The starting design is a 120-residue nanobody (VHH) against YizB, a putative DNA-binding protein from Actinomycetes. As modelled, it has no reliable placement on the target. Every structure and binding outcome here is computed, and none comes from a measurement.

Target sequence: MDSDRRGQWLRGVLDICVLALLSKGESYGYQLAQALDAAGVGPIQGGTLYPVLLRLQKTGLVTAQWREGNAGPARKYYRLTDDGHAALRAGGSAWLTFVQPVNDIVTKGVTR

Starting design: QVQLVESGGGVVQPGRSLRLSCAASGFLKNIIESGWYRQAPGKQRELVASIEIATGTINYADSVKGRFTISRDNSKNTMYLQMNSLKPEDTAVYYCAKITLDINNLLIYWGQGTQVTVSS

A model of the two together, with the target as the first chain:
């Protein structure tokens, strides 16, 4: 599988995927990357996810807290805000509506 | 093991200045941000000033803009906070901090803190 092509596609939808994962509960970067990989959209490159989380935080769609681990440095946890839930509903619906005709076109092309 | 050691705190009158220093020892991989946080009694720890390592971009809390200046001396592995026109509201414990990106995790490392008290 061409990882460059997957990367190009992900840049358009990764924020919606992250919002969807956070709709299930709070999480942190490593856990989110693992969930994306398990879902088949990974593996996610090391620095790819952080810029998305930072942008979501700066635009008010998620909040973050530093939490103490066992012994050691604190880890940043993310949680969806009300605006984040609204953005997920709007953005997710828009994506699902958009992807249907794209899939139809591609399917006709590859099944010929 | 990394150690962050702050110095330069003290008791000063309003309108005066202080300069905080943070000496770092040990090794931290993939530092993305260094800065100063503060915690006043009964309040949450808040960002005061930071430097993004990759870009050199500097960020200040609104409450300190124009009064505080963050800087660093890479040859000495030292970070500074110049605090001018100090107000009683600046009274807090000031912490040096470094943020690392470990794969996809952000981790923050704190120093022990140095007390700054601004009182007449």
């Amino acid at each position: 599988m061409d990882s460059d092509r997957r990367g190009q596609w992900l840049r358009g939808v990764l924020d919606i995927c992250v919002l969807a994962l956070l709709s299930k509960g709070e999480s942190y970067g490593y856990q989110l990357a693992q969930a994306l990989d398990a879902a088949g959209v990974g593996p996610i490159q090391g620095g790819t996810l952080y810029p998305v989380l930072l942008r979501l935080q700066k635009t008010g769609l998620v909040t973050a807290q530093w939490r103490e681990g066992n012994a050691g440095p604190a880890r940043k946890y993310y949680r969806l805000t009300d605006d984040g839930h609204a953005a997920l509903r709007a953005g997710g619906s828009a994506w699902l509506t958009f992807v249907q005709p794209v899939n139809d076109i591609v399917t006709k092309g590859v099944t010929r | 093991q990394v150690q962050l050691v702050e110095s330069g705190g003290g008791v000063v009158q309003p309108g005066r200045s202080l300069r905080l220093s943070c000496a770092a020892s040990g090794f931290l991989k993939n530092i993305i941000e260094s800065g100063w946080y503060r915690q006043a009694p009964g309040k949450q720890r808040e960002l005061v000033a930071s430097i993004e390592i990759a870009t050199g971009t500097i960020n200040y809390a609104d409450s300190v803009k124009g009064r505080f200046t963050i800087s660093r001396d890479n040859s000495k592995n030292t970070m500074y906070l110049q605090m001018n026109s100090l107000k009683p509201e600046d009274t807090a414990v000031y912490y040096c901090a470094k943020i690392t990106l470990d794969i996809n995790n952000l981790l923050i490392y704190w120093g022990q803190g140095t007390q700054v008290t601004v009182s007449s």

Residues are numbered sequentially along each chain, not by an antibody scheme. Each trial is compared with the baseline, the best design so far.

## Trial 1: I99L

I99L — predicted call: worse. The substitution moves a side-chain branch in the binder's third binding loop, CDR3. Neither version settles on the target, so contacts cannot explain the drop, and Ile99 stays.

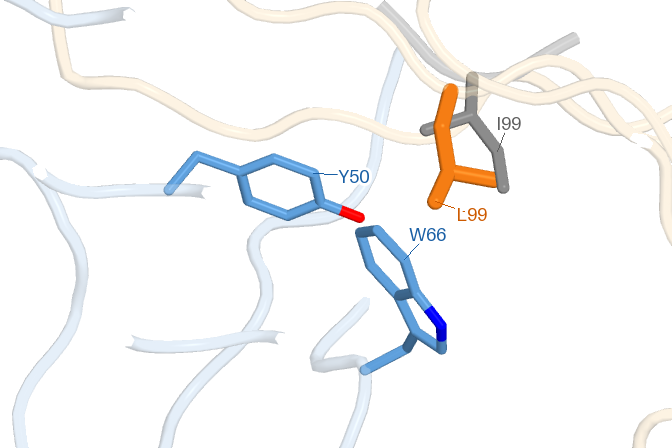
I99L beside target Tyr50 and Trp66, with the old side chain gray, the new one orange and target residues blue. Here and below, any dashes link polar atoms that lie close in one sampled model; the description keeps to bonds found in a majority of the models.

## Trial 2: L107R

Predicted binding with L107R worsens. A hydrophobic CDR3 side chain becomes long and positively charged, but placement is uncertain before and after, leaving the cause open. The baseline keeps Leu107.

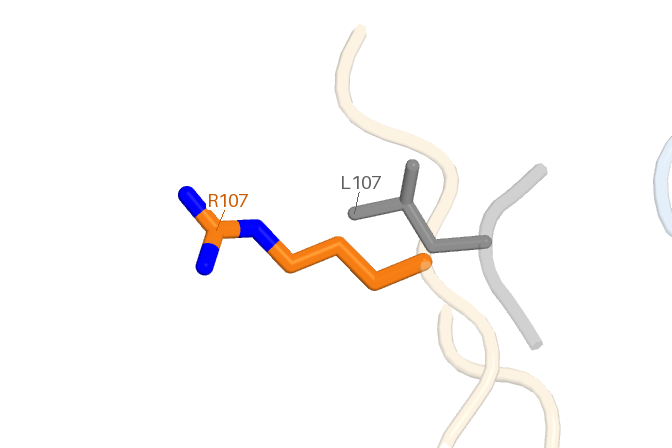
L107R, with the old binder laid onto the new pose and no target residue near enough to draw.

## Trial 3: L106Q

L106Q renders the binder more potent in predicted binding. A defined pose appears, with CDR3 Gln106 against target Tyr50, Trp66 and Lys76. It pairs backbone to backbone with Lys76 and also hydrogen-bonds to target Lys76 and Tyr78. The amide may help locate the loop along this target strand, offering bonds that leucine's side chain cannot make. L106Q joins the baseline.

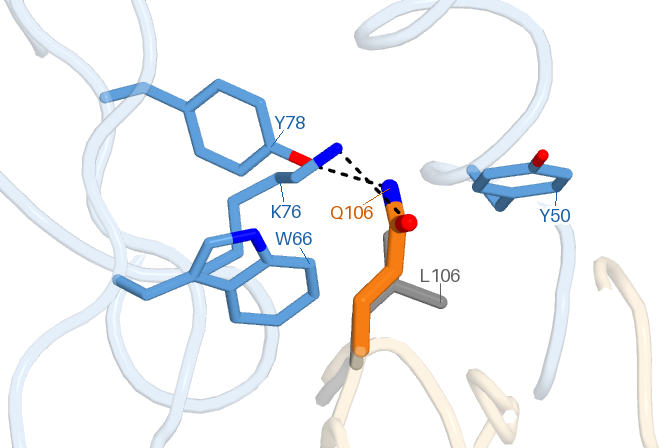
L106Q among target Tyr50, Trp66, Lys76 and Tyr78.

## Trial 4: I32N

I32N, within the binder's CDR1, strongly disfavors predicted binding. Ile32 rests against Tyr50 on a target helix, and with asparagine the pose becomes uncertain. A polar amide is probably a poor replacement for hydrocarbon beside that ring. Ile32 stays.

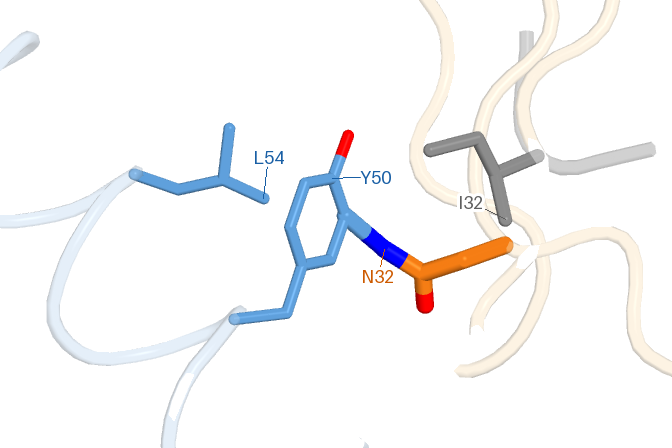
I32N near target Tyr50 and Leu54.

## Trial 5: I108L

I108L — computed call: worse. CDR3 Ile108 contacts target Trp66 and Ala74 and shares a backbone hydrogen bond with Ala74. With leucine, the binder has no dependable placement. Isoleucine branches close to the backbone and favors an extended chain, which may suit this strand pairing. The baseline is unchanged.

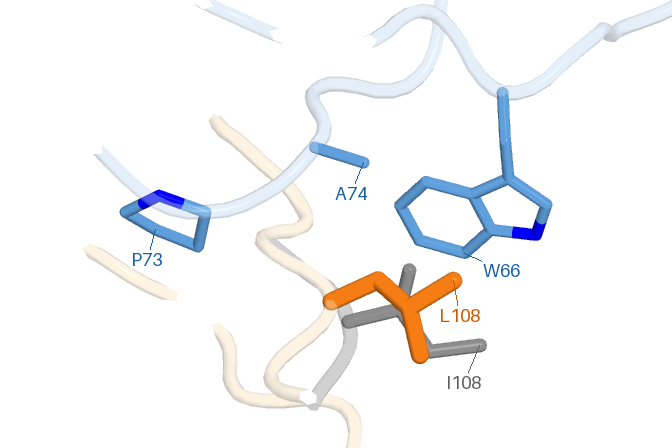
I108L with target Trp66, Pro73 and Ala74.

## Trial 6: T100I

Modelled binding with T100I improves. Neither threonine nor isoleucine at this CDR3 position touches the target consistently, so contacts do not explain the gain. An effect on the loop's own packing is possible. T100I is carried forward with L106Q.

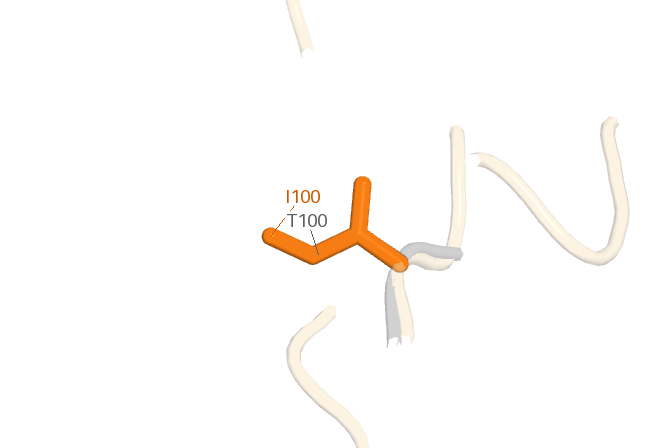
T100I, with no target residue close enough to show.

## Trial 7: I108L

I108L, now alongside Ile100, renders the binder less potent in the prediction. This time the pose survives. Leu108 keeps the contact with target Trp66 and the backbone bond to Ala74, but no longer nestles against that alanine. The two side chains are equal in size, which suggests that shape matters here. Ile108 stays.

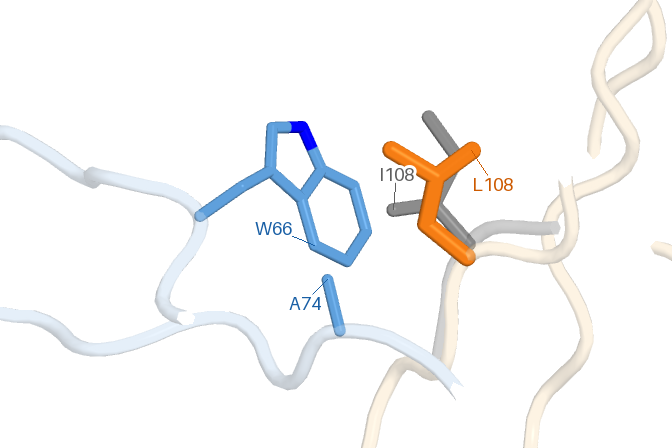
I108L beside target Trp66 and Ala74.

## Trial 8: N105D

N105D, within CDR3, strongly favors predicted binding. Both residues hydrogen-bond to the backbone of target Gly29 and Tyr30, in a helix. Asp105 trades close contact with Tyr30 for contact with Gly29 and target Arg75, and forms a salt bridge with the arginine.

Aspartate has nearly the shape of asparagine but carries a negative charge, which plausibly suits both the backbone NH groups and the nearby positive side chain. N105D joins L106Q and T100I in the baseline.

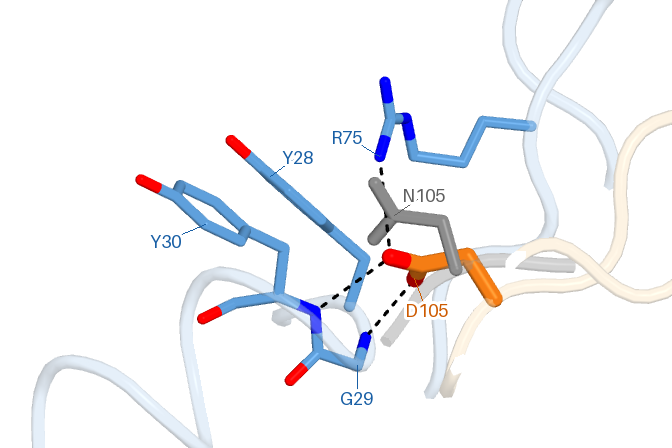
N105D among target Tyr28, Gly29, Tyr30 and Arg75.

## Trial 9: I103G

I103G — predicted call: no real difference. CDR3 Ile103 lies against Gly46 in a target loop, whereas glycine only grazes target Gly47. The salt bridge from binder Asp105 to target Arg75 also disappears. Neither contact seems essential, so the bridge alone may not explain the value of aspartate. The baseline retains Ile103.

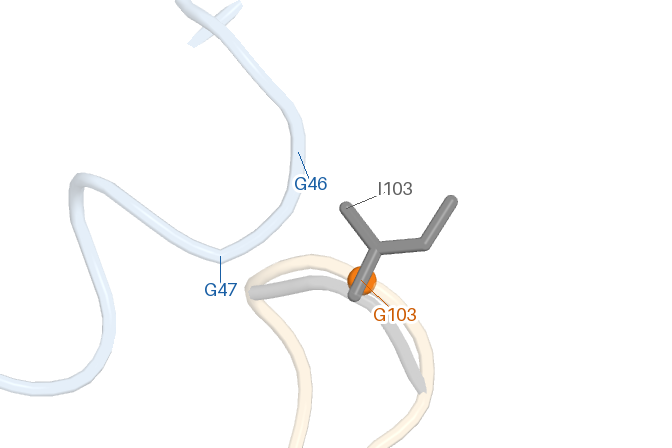
I103G next to target Gly46 and Gly47.

## Trial 10: I32F

Predicted binding with I32F worsens sharply. Although larger, phenylalanine makes only glancing contact with target Tyr50, and a new hydrogen bond from binder Gln106 to that tyrosine does not compensate. Taken with I32N, this suggests a need for a compact aliphatic side chain. Ile32 stays.

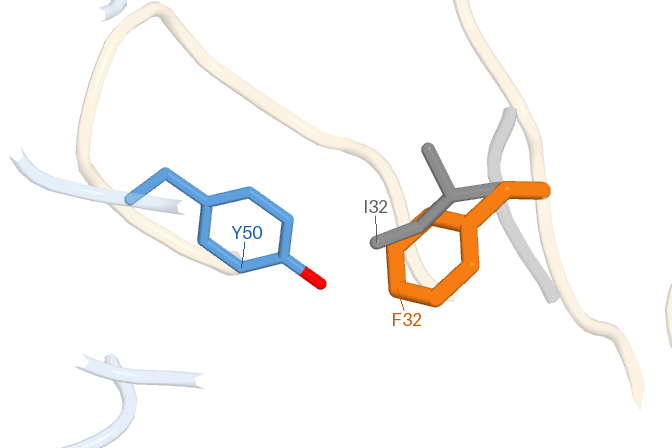
I32F beside target Tyr50.

## Trial 11: I108Y

I108Y renders the binder far less potent, as modelled. Like isoleucine, tyrosine touches target Trp66 and Ala74 and keeps the backbone bond, so the contacts leave the loss unexplained. It does share leucine's lack of a branch close to the backbone. The substitution is dropped.

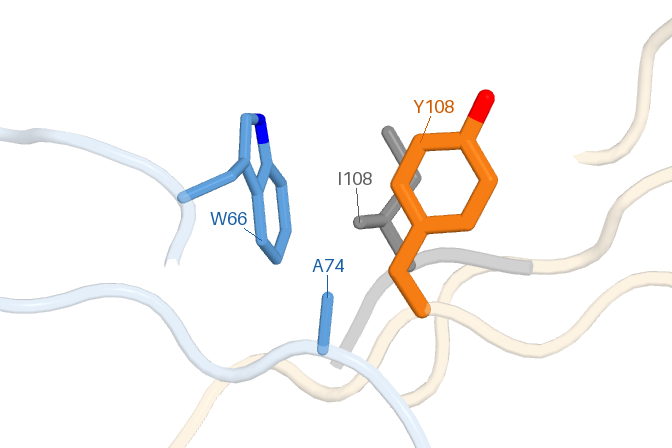
I108Y with target Trp66 and Ala74.

## Trial 12: I99F

I99F, within CDR3, strongly disfavors computed binding. Both side chains lean on target Trp66, and binder Gln106 gains a hydrogen bond to target Tyr50. These contacts do not account for the decline, though a rigid ring may be hard to accommodate beside the tryptophan. Ile99 stays.

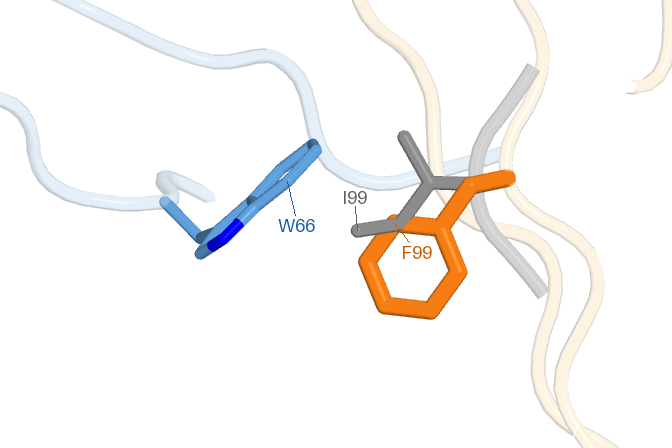
I99F next to target Trp66.

## Trial 13: Q106L

Q106L — computed call: about the same. The restored leucine keeps the contacts with target Tyr50, Trp66 and Lys76, including the backbone pairing. The additional hydrogen bond to Lys76 goes, as does binder Asp105's salt bridge. Glutamine's earlier advantage apparently depends on context, and may matter less once Ile100 and Asp105 are present. The baseline keeps Gln106.

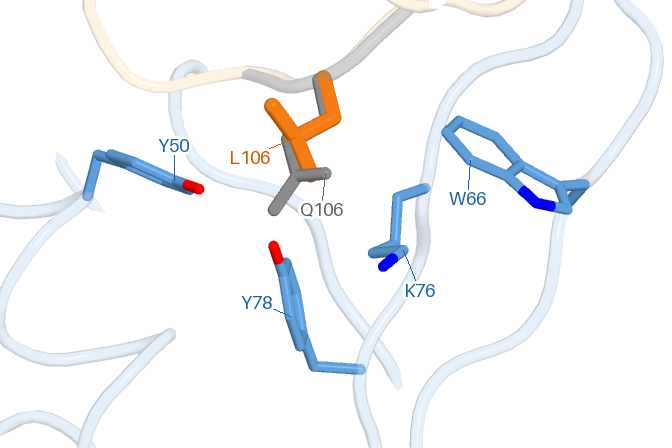
Q106L among target Tyr50, Trp66, Lys76 and Tyr78.

## Trial 14: I99Y

Modelled binding with I99Y worsens greatly. Where isoleucine sits against target Trp66, tyrosine leaves the whole binder without a settled position. Together with phenylalanine, it points to limited room for an aromatic ring. The baseline stands.

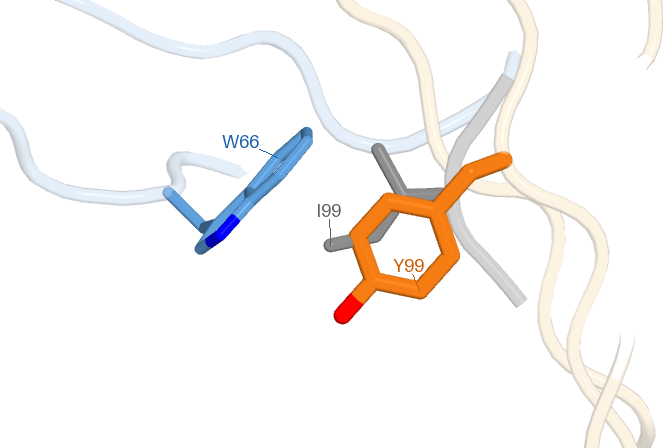
I99Y near target Trp66.

## Trial 15: D105I

D105I renders the binder much less potent in predicted binding, and its placement becomes unreliable. Isoleucine's side chain can neither hydrogen-bond to the backbone of target Gly29 and Tyr30 nor pair with the charge of Arg75. This patch appears to need a polar partner, and Asp105 stays.

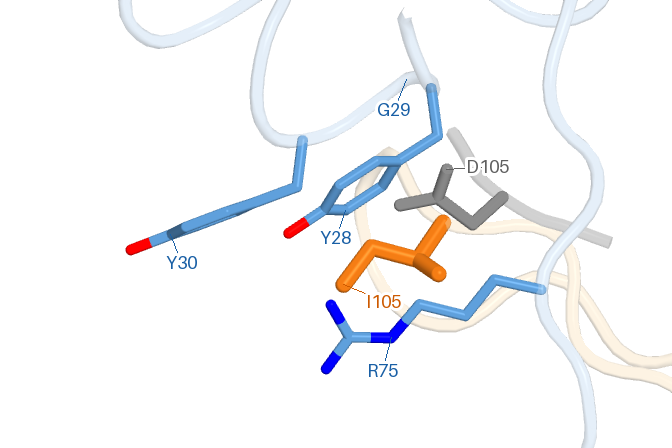
D105I with target Tyr28, Gly29, Tyr30 and Arg75.

## Trial 16: N104Y

N104Y, within CDR3, has a roughly neutral influence on predicted binding. Asn104 touches target Gly29, Gly47 and Leu49 and hydrogen-bonds to the backbone from Gly47 through Tyr50. Tyrosine instead lies across target Gly29, Tyr30, Ala33, Gln45 and Gly46, bonding to the backbone of Ile44.

Elsewhere, binder Tyr37 gains a hydrogen bond to target Trp66, while binder Ile103 loses its Gly46 contact and Asp105 its salt bridge. The gains and losses seem to cancel. Asn104 remains in the baseline.

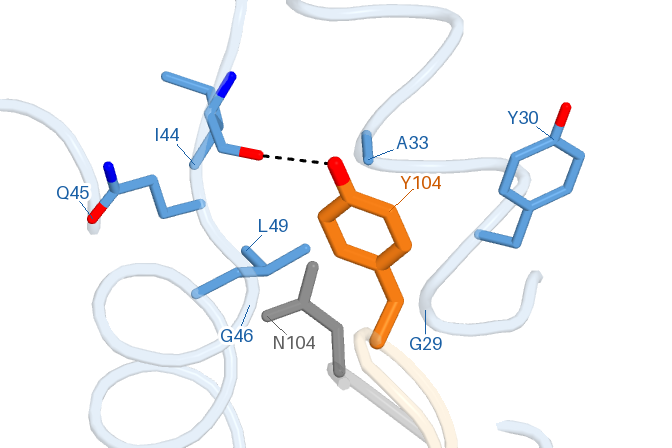
N104Y among target Gly29, Tyr30, Ala33, Ile44, Gln45, Gly46 and Leu49.

## Trial 17: I99S

I99S — predicted call: little difference. Serine scarcely reaches target Trp66, and binder Asp105's salt bridge is lost. Since a small polar residue is tolerated where leucine and the aromatics fare worse, avoiding an awkward shape may matter more here than hydrophobic contact. Ile99 is retained.

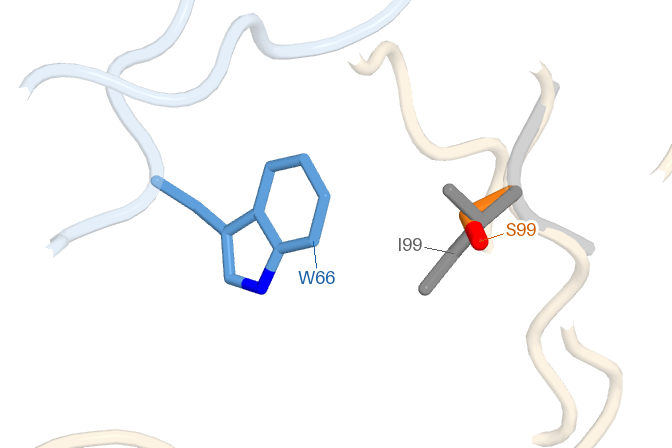
I99S beside target Trp66.

## Trial 18: N104S

Computed binding with N104S worsens. Serine keeps only the contact with target Gly29, giving up the hydrogen bonds to the backbone from Gly47 through Tyr50. Binder Asp105 picks up contact with target Tyr30. Serine is probably too short to reproduce asparagine's network and, unlike tyrosine, offers little surface in exchange. Asn104 stays.

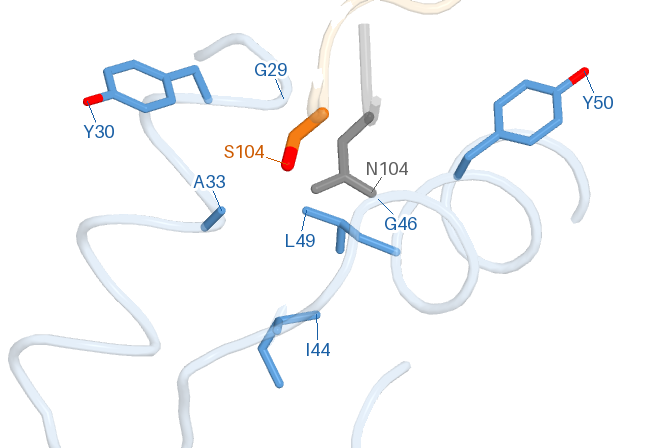
N104S with target Gly29, Tyr30, Ala33, Ile44, Gly46, Leu49 and Tyr50.

## Trial 19: Q106M

Q106M renders the binder less potent in the prediction. Methionine preserves the contacts with target Tyr50, Trp66 and Lys76 and the backbone pairing, but the additional Lys76 hydrogen bond and binder Asp105's salt bridge vanish. Leucine loses the same interactions at no clear cost, so they do not explain this result. Gln106 stays.

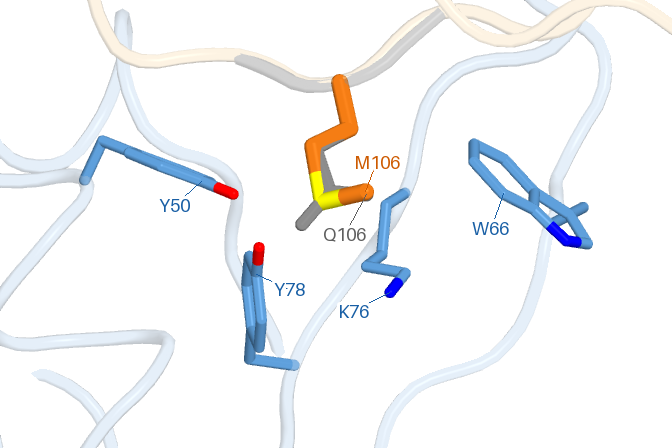
Q106M among target Tyr50, Trp66, Lys76 and Tyr78.

## The final design

The best design is the baseline set in trial 8, carrying T100I, N105D and L106Q. It is predicted to bind far better than the start, through a confidently modelled interface.

Final sequence: QVQLVESGGGVVQPGRSLRLSCAASGFLKNIIESGWYRQAPGKQRELVASIEIATGTINYADSVKGRFTISRDNSKNTMYLQMNSLKPEDTAVYYCAKIILDINDQLIYWGQGTQVTVSS

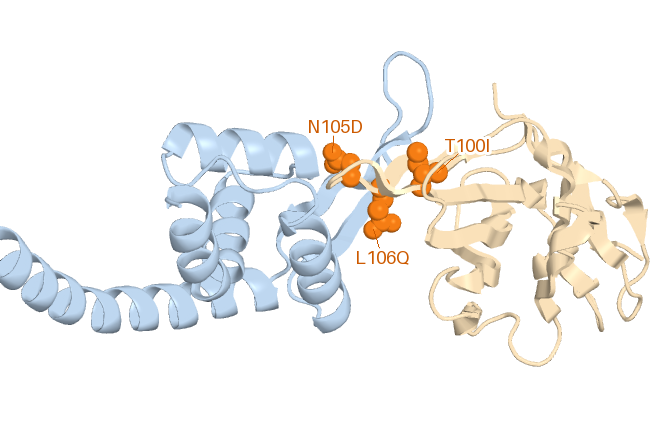
The final complex, with the target pale blue, the binder pale orange and the side chains changed by T100I, N105D and L106Q as orange spheres.

## What the predictions favor

The predictions favor a CDR3 that offers polar groups to the target's exposed backbone and then runs along the target strand from Ala74 to Lys76. At binder position 105 they prefer aspartate, facing target Gly29, Tyr30 and Arg75, although the salt bridge itself can lapse without clear cost. Position 104 suits asparagine for its backbone bonds, or tyrosine with different contacts. Position 106 suits glutamine, with leucine comparable once Ile100 and Asp105 are in place.

Against the target's aromatic residues, the predictions favor isoleucine: binder Ile32 on Tyr50 and binder Ile108 on Trp66. Binder Ile100 helps without steady contact, while position 99 tolerates serine and position 103 glycine. In the final model, binder Leu101 also meets target Tyr50, binder Leu107 and Tyr109 meet target Pro73, and binder Glu52 forms a salt bridge with target Lys58. Of these binder residues, only Leu107 is tested, and arginine there fares worse in the starting design.

The largest predicted penalties come from aromatic rings at binder positions 32, 99 and 108, asparagine at 32 and isoleucine at 105. Leucine at 99 or 108, serine at 104 and methionine at 106 are also best avoided.